# Side-chain replacements in a nanobody against a SUKH-4 family immunity protein

The starting design was a nanobody (VHH) modelled against a helical surface of a SUKH-4 family immunity protein from Actinomycetes. All structures and effects on binding described here came from computation, not experiment.

Target sequence: MESDDAIERALTPLRPITYAKIPVEGRWRKPPFPDHLLDGRTVAVVCEDSGISLLGVDRDGGEVLIVGADEGPRPVNRSAALLVACAEVFRKARREAKRAEDDDEELEAIAARTLAAFAEIDPHAVRDENQVWSVAAEELGYGL

Starting nanobody: EVQLVESGGGLVQAGGSLRLSCVASGIGSNLKYMAWYRQPPGNERDWVATIILGITIYADSVKGRFTVSRDNAKNTLYLQMNSLEPEDTATYYCWDLNKDIWGQGTLVTVSS

Numbering runs sequentially along each chain, without an antibody scheme, and residues are the nanobody's unless assigned to the target.

In CDR2, Thr50 rested on target Pro13, Ile52 on target Ala81, Val84 and Ala85, Ile55 on target Ala85, Glu88 and Ile121, and Ile57 on target Pro13 and Glu88. Tyr33 of CDR1 met target Ala81, and Trp95 of CDR3 lay against target Arg9. In the framework, Trp47 covered target Thr12 and Pro13, while Lys63 sat near the like-charged target Arg91. This design was the first reference, the running best from which each new design was made and against which it was judged.

## 1. I57S

Serine replaced Ile57, which lay against target Pro13 and Glu88. Predicted binding was greatly reduced. The nanobody could not be placed reliably, perhaps because a small polar side chain offered little cover for the proline ring.

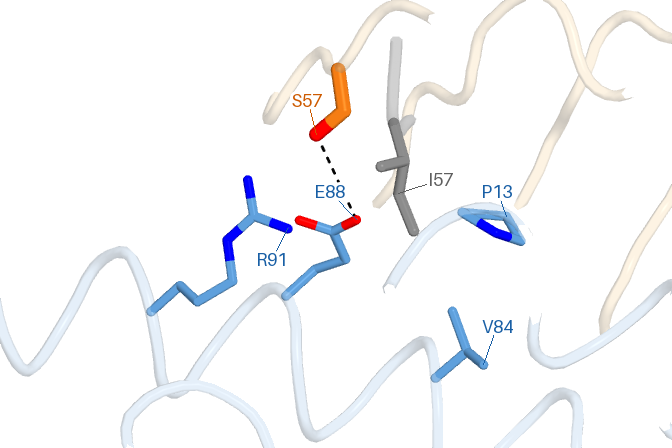
I57S, with the old side chain in gray, the new one in orange, and target Pro13, Val84, Glu88 and Arg91 in blue. Here and below, any dashes link polar atoms that lie close in one sampled model; the text follows the consensus of the predictions, so the two can differ.

## 2. T50L+L53M

Thr50 rested on target Pro13, while Leu53 of CDR2 only grazed target Leu82 and Ile121. The design was a far poorer predicted binder, with no dependable pose. Leucine may have crowded the proline, although T50L was not tested alone.

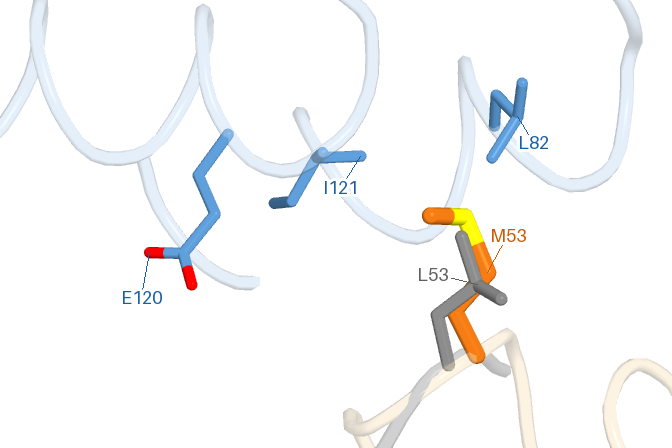
L53M laid onto the reference pose, near target Leu82, Glu120 and Ile121.

## 3. L53M+I55M+D100I

Leu53 brushed target Leu82 and Ile121, Ile55 pressed on target Ala85, Glu88 and Ile121, and Asp100 of CDR3 just reached target Arg9. The combination underperformed badly in silico, leaving its position uncertain. A longer, flexible chain at 55 or the loss of negative charge near the arginine could have contributed.

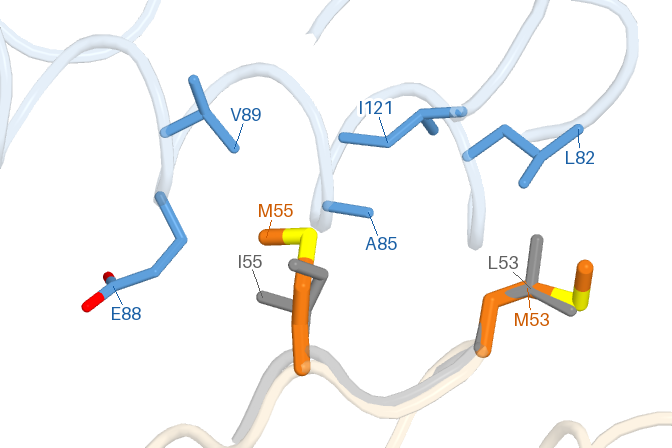
I55M and L53M laid onto the reference pose, with target Leu82, Ala85, Glu88 and Ile121.

## 4. I57V

Valine removed one carbon from Ile57, the neighbor of target Pro13 and Glu88. By the model, the design was much less likely to bind. No convincing complex emerged, suggesting that hydrophobicity and β-branching were insufficient without isoleucine's reach.

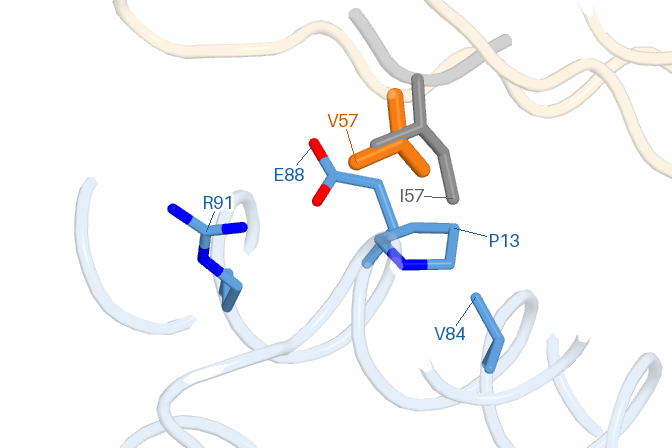
I57V beside target Pro13, Val84, Glu88 and Arg91.

## 5. T50S+L53F+L97H

Thr50 touched target Pro13, Leu53 skimmed target Leu82 and Ile121, and Leu97 of CDR3 grazed target Ala10. The predicted effect was strongly negative. Without a trustworthy pose, the lost methyl group at 50, the bulkier ring at 53 and the added polarity at 97 all remained possible causes.

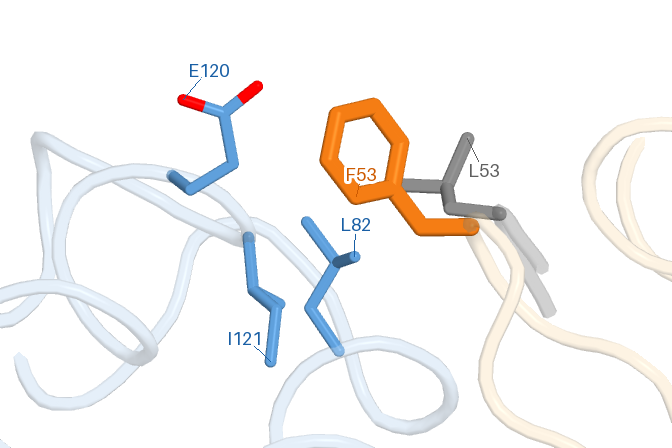
L53F near target Leu82, Glu120 and Ile121.

## 6. I57P

Proline took the place of Ile57 against target Pro13 and Glu88. This made a much poorer predicted binder, whose contacts could not be assigned. Proline shortens the side chain's reach and restricts the backbone, and either change could have disturbed the fit.

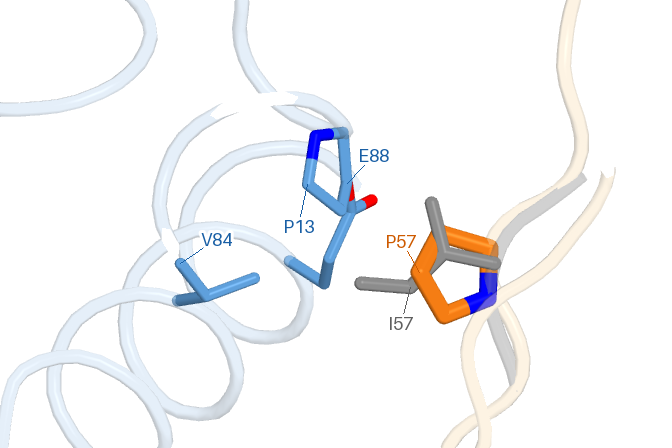
I57P with target Pro13, Val84 and Glu88.

## 7. Y33F+T50N+I52L

Tyr33 met target Ala81, Thr50 met target Pro13, and Ile52 covered target Ala81, Val84 and Ala85. Predicted binding was sharply reduced, and no clear binding mode remained. An amide beside the proline or altered branching at 52 may have spoiled the packing, but the effects could not be separated.

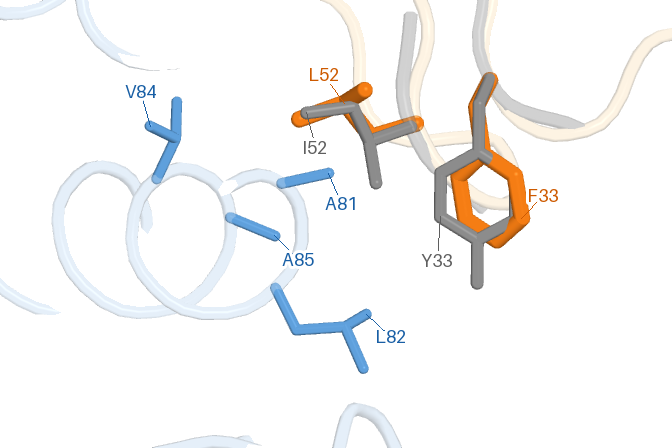
I52L and Y33F laid onto the reference pose, facing target Ala81, Leu82, Val84 and Ala85.

## 8. I57A

Ile57, in contact with target Pro13 and Glu88, was cut back to a methyl side chain. The design underperformed by a wide margin in silico and had no reliable placement. Since alanine is nonpolar, lost volume was the likely problem.

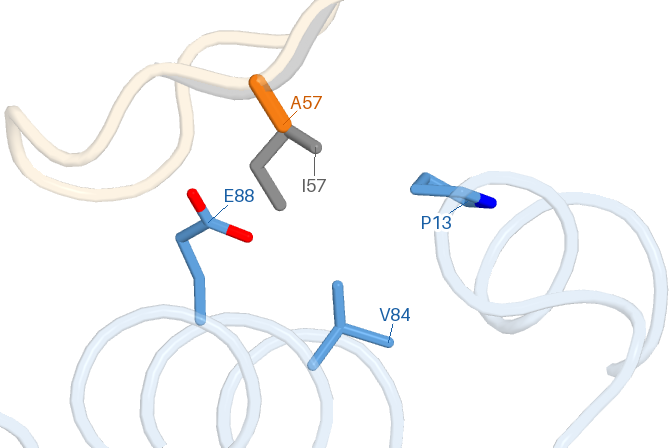
I57A laid onto the reference pose, near target Pro13, Val84 and Glu88.

## 9. L53W

Tryptophan replaced Leu53, which made only glancing contact with target Leu82 and Ile121. Binding became far less likely, by the model. The pose was unresolved, but the large, rigid indole may have been hard to accommodate even at the interface's edge.

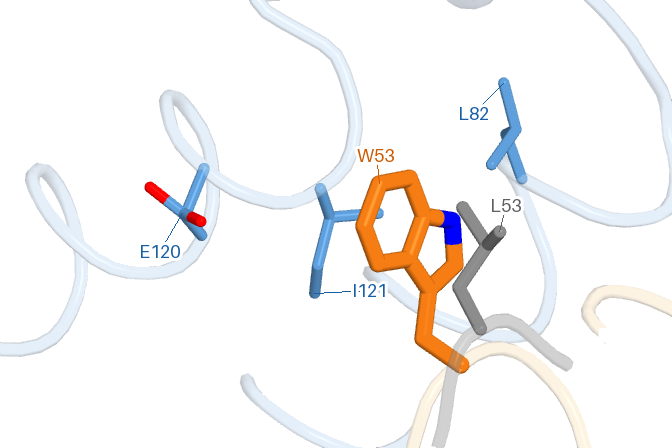
L53W beside target Leu82, Glu120 and Ile121.

## 10. L53I+I55T+D100L

Leu53 lightly touched target Leu82 and Ile121, Ile55 sat on target Ala85, Glu88 and Ile121, and Asp100 brushed target Arg9. The predicted effect was large and negative, and the interface was ill defined. A hydroxyl at a largely nonpolar contact and the removal of an acid near the arginine were both plausible costs.

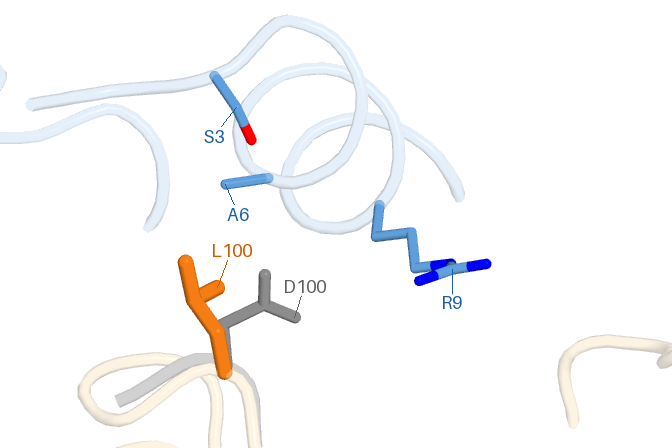
D100L laid onto the reference pose, with target Ser3, Ala6 and Arg9.

## 11. N98E

Glutamate replaced Asn98, a CDR3 residue with no persistent target contact. Predicted binding was improved, and this design became the reference. Glu98 made no lasting contact either, so the contacts did not explain the gain.

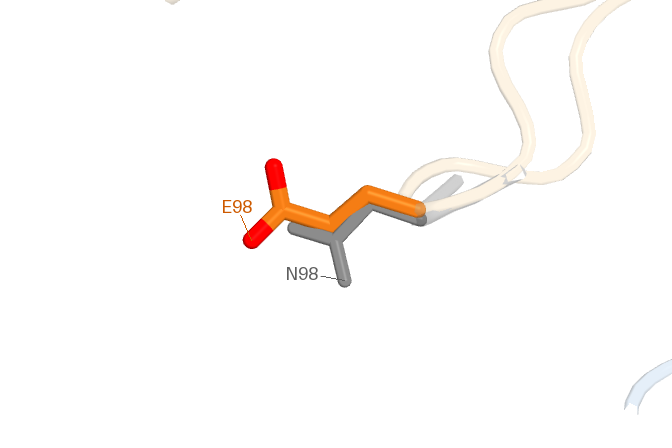
N98E, with no target residue close enough to be drawn.

## 12. I55S+D100R

Ile55 lay on target Ala85, Glu88 and Ile121, and Asp100 grazed target Arg9. The design was a poorer predicted binder than the reference.

Ser55 formed a hydrogen bond with target Lys92, while Arg100 lay against target Glu2 and Ala6 and made a salt bridge with that glutamate. However, the nanobody shifted, and Ile52 lost its contact with target Ala81. The new polar interactions apparently failed to repay the lost packing, as can happen when polar groups must give up water to pair.

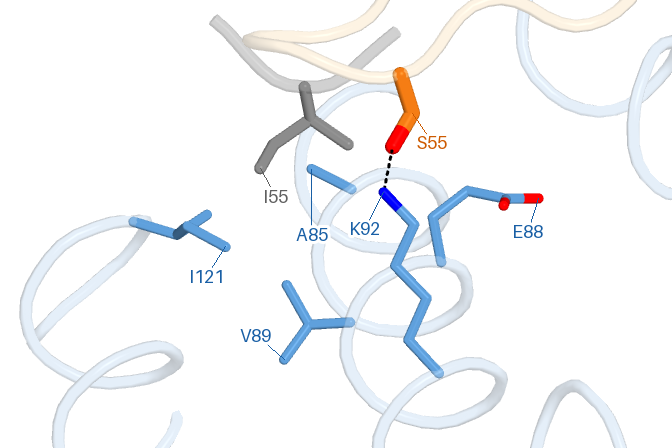
I55S among target Ala85, Glu88, Val89, Lys92 and Ile121.

## 13. I52N+L97S

In the reference, Ile52 covered target Ala81, Val84 and Ala85, and Leu97 now rested on target Ala10 and Ala81. Predicted binding was severely reduced, with no credible pose. Both replacements put polar groups opposite nonpolar side chains, which probably offered them poor partners.

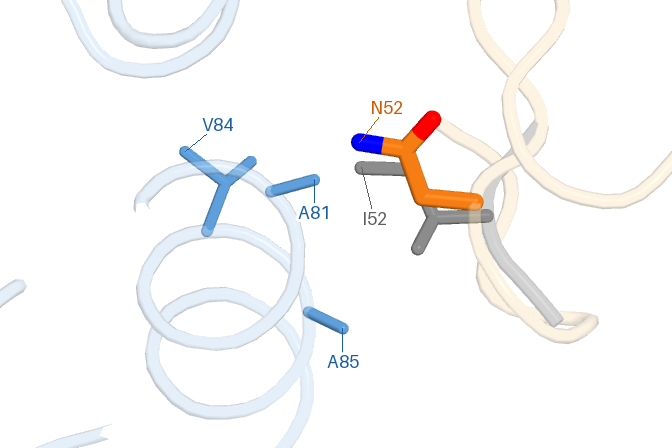
I52N laid onto the reference pose, facing target Ala81, Val84 and Ala85.

## 14. Y33F+T56L

Tyr33 only skimmed target Ala81 and Leu82 in the reference, and Thr56 of CDR2 grazed target Glu88. The pair outperformed the reference in silico and was carried forward with N98E.

Phe33 settled against target Ala81 and Leu82, whereas Leu56 still only brushed target Glu88. Removing the tyrosine hydroxyl may have let the ring fit this nonpolar patch more closely, though a contribution from Leu56 could not be excluded.

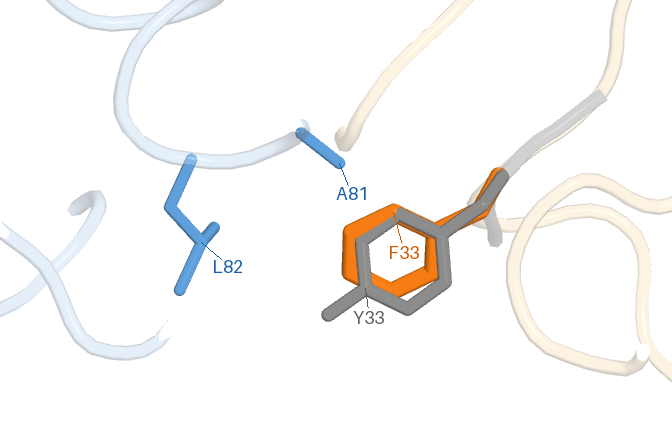
Y33F against target Ala81 and Leu82.

## 15. I52V

Valine shortened Ile52, which spanned target Ala81, Val84 and Ala85. By the model, this design was far less likely to bind. Val52 retained only target Ala85, and Ile55 lost its packing against target Ala85 and Ile121. The missing carbon seemed to matter both for covering the helix and for seating the neighboring part of CDR2.

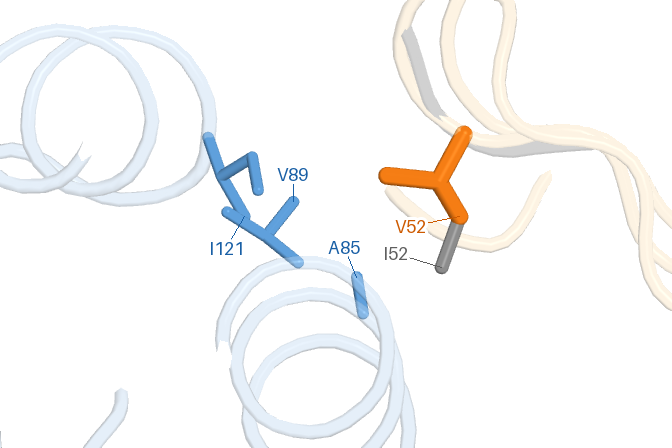
I52V, with the reference laid onto the new pose, near target Ala85, Val89 and Ile121.

## 16. I57E+L97S

Ile57 lay against target Pro13 and Glu88, while Leu97 now just reached target Ala81. The design underperformed heavily in silico and could not be positioned with confidence. Repulsion between Glu57 and target Glu88 was a plausible cause, alongside the loss of nonpolar surface at both positions.

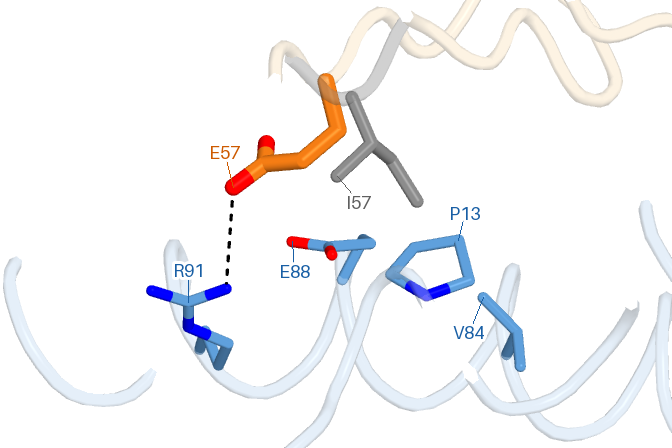
I57E near target Pro13, Val84, Glu88 and Arg91.

## 17. I57V

Valine again replaced Ile57 at target Pro13 and Glu88, this time with Y33F+T56L+N98E present. The predicted effect was strongly negative. Val57 kept both partners, so the contacts alone did not account for the loss. A looser fit of the shorter side chain would agree with design 4.

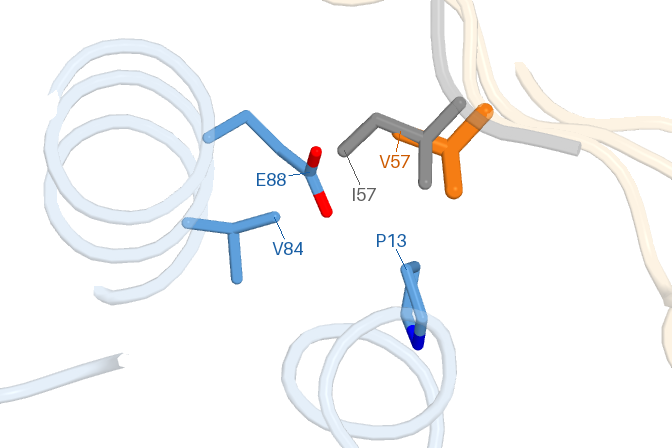
I57V with target Pro13, Val84 and Glu88.

## 18. L53M+I55V+L97I

In the reference, Leu53 rested on target Ile121, Ile55 on target Ala85, Glu88 and Ile121, and Leu97 grazed target Ala81. The result was a better predicted binder and became the reference.

Met53 lightly touched target Leu82, Glu120 and Ile121, Val55 kept the partners of Ile55, and Ile97 still only grazed target Ala81. These contacts gave no clear reason for the gain, and no single replacement could be credited. They did suggest that position 55 could accept a smaller side chain that remained branched and nonpolar.

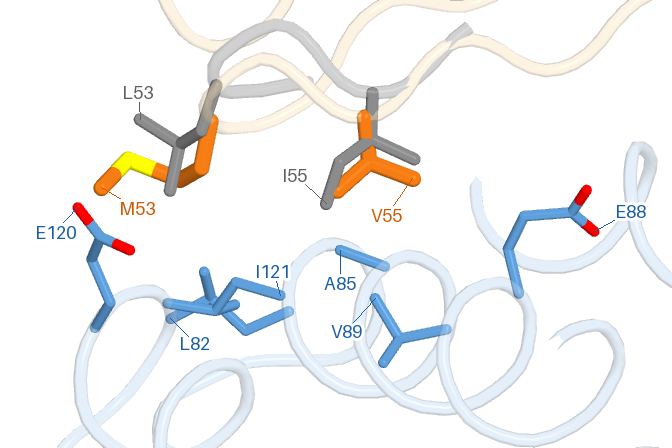
I55V and L53M with target Leu82, Ala85, Glu88, Val89, Glu120 and Ile121.

## The best design

Design 18, carrying Y33F+L53M+I55V+T56L+L97I+N98E, was the best overall. It was a far better predicted binder than the starting nanobody, and its interface was modelled with confidence.

Final nanobody: EVQLVESGGGLVQAGGSLRLSCVASGIGSNLKFMAWYRQPPGNERDWVATIIMGVLIYADSVKGRFTVSRDNAKNTLYLQMNSLEPEDTATYYCWDIEKDIWGQGTLVTVSS

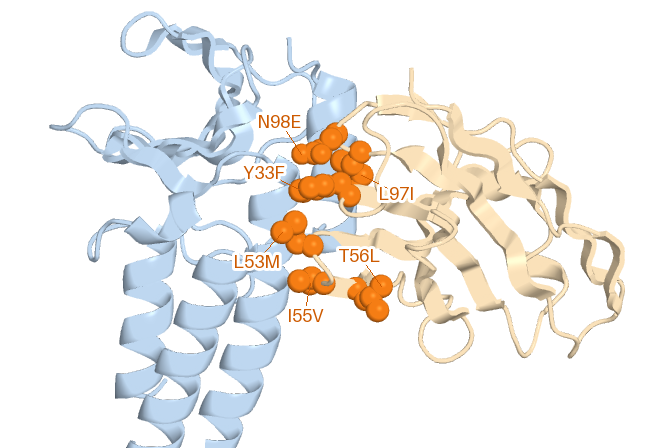
The whole final complex, with the target in pale blue, the nanobody in pale orange and side chains that differ from the start as orange spheres.

## What this target wants from a binder

The predictions favored closely fitted, branched nonpolar side chains in CDR2. Isoleucine was preferred at 57, against target Pro13 and Glu88, and at 52, against target Ala81, Val84 and Ala85. Even valine was very costly at either position. Position 55 accommodated isoleucine or valine against target Ala85, Glu88 and Ile121, while designs with methionine, threonine or serine there underperformed, always alongside other replacements.

Around this core, the favored model placed Phe33 on target Ala81 and Leu82, Trp47 on target Thr12 and Pro13, and Thr50 on the same proline. Target Arg9 was met by the aromatic rings of Trp95 and Trp102 and by a salt bridge from Asp100. Keeping a compact threonine at 50 and an acid at 100 agreed with the predictions, although neither was varied alone. Glutamate was favored at 98 despite having no steady target contact.

The predictions argued against shortening 52 or 57, placing tryptophan at 53, and trading the nonpolar packing of CDR2 for polar contacts.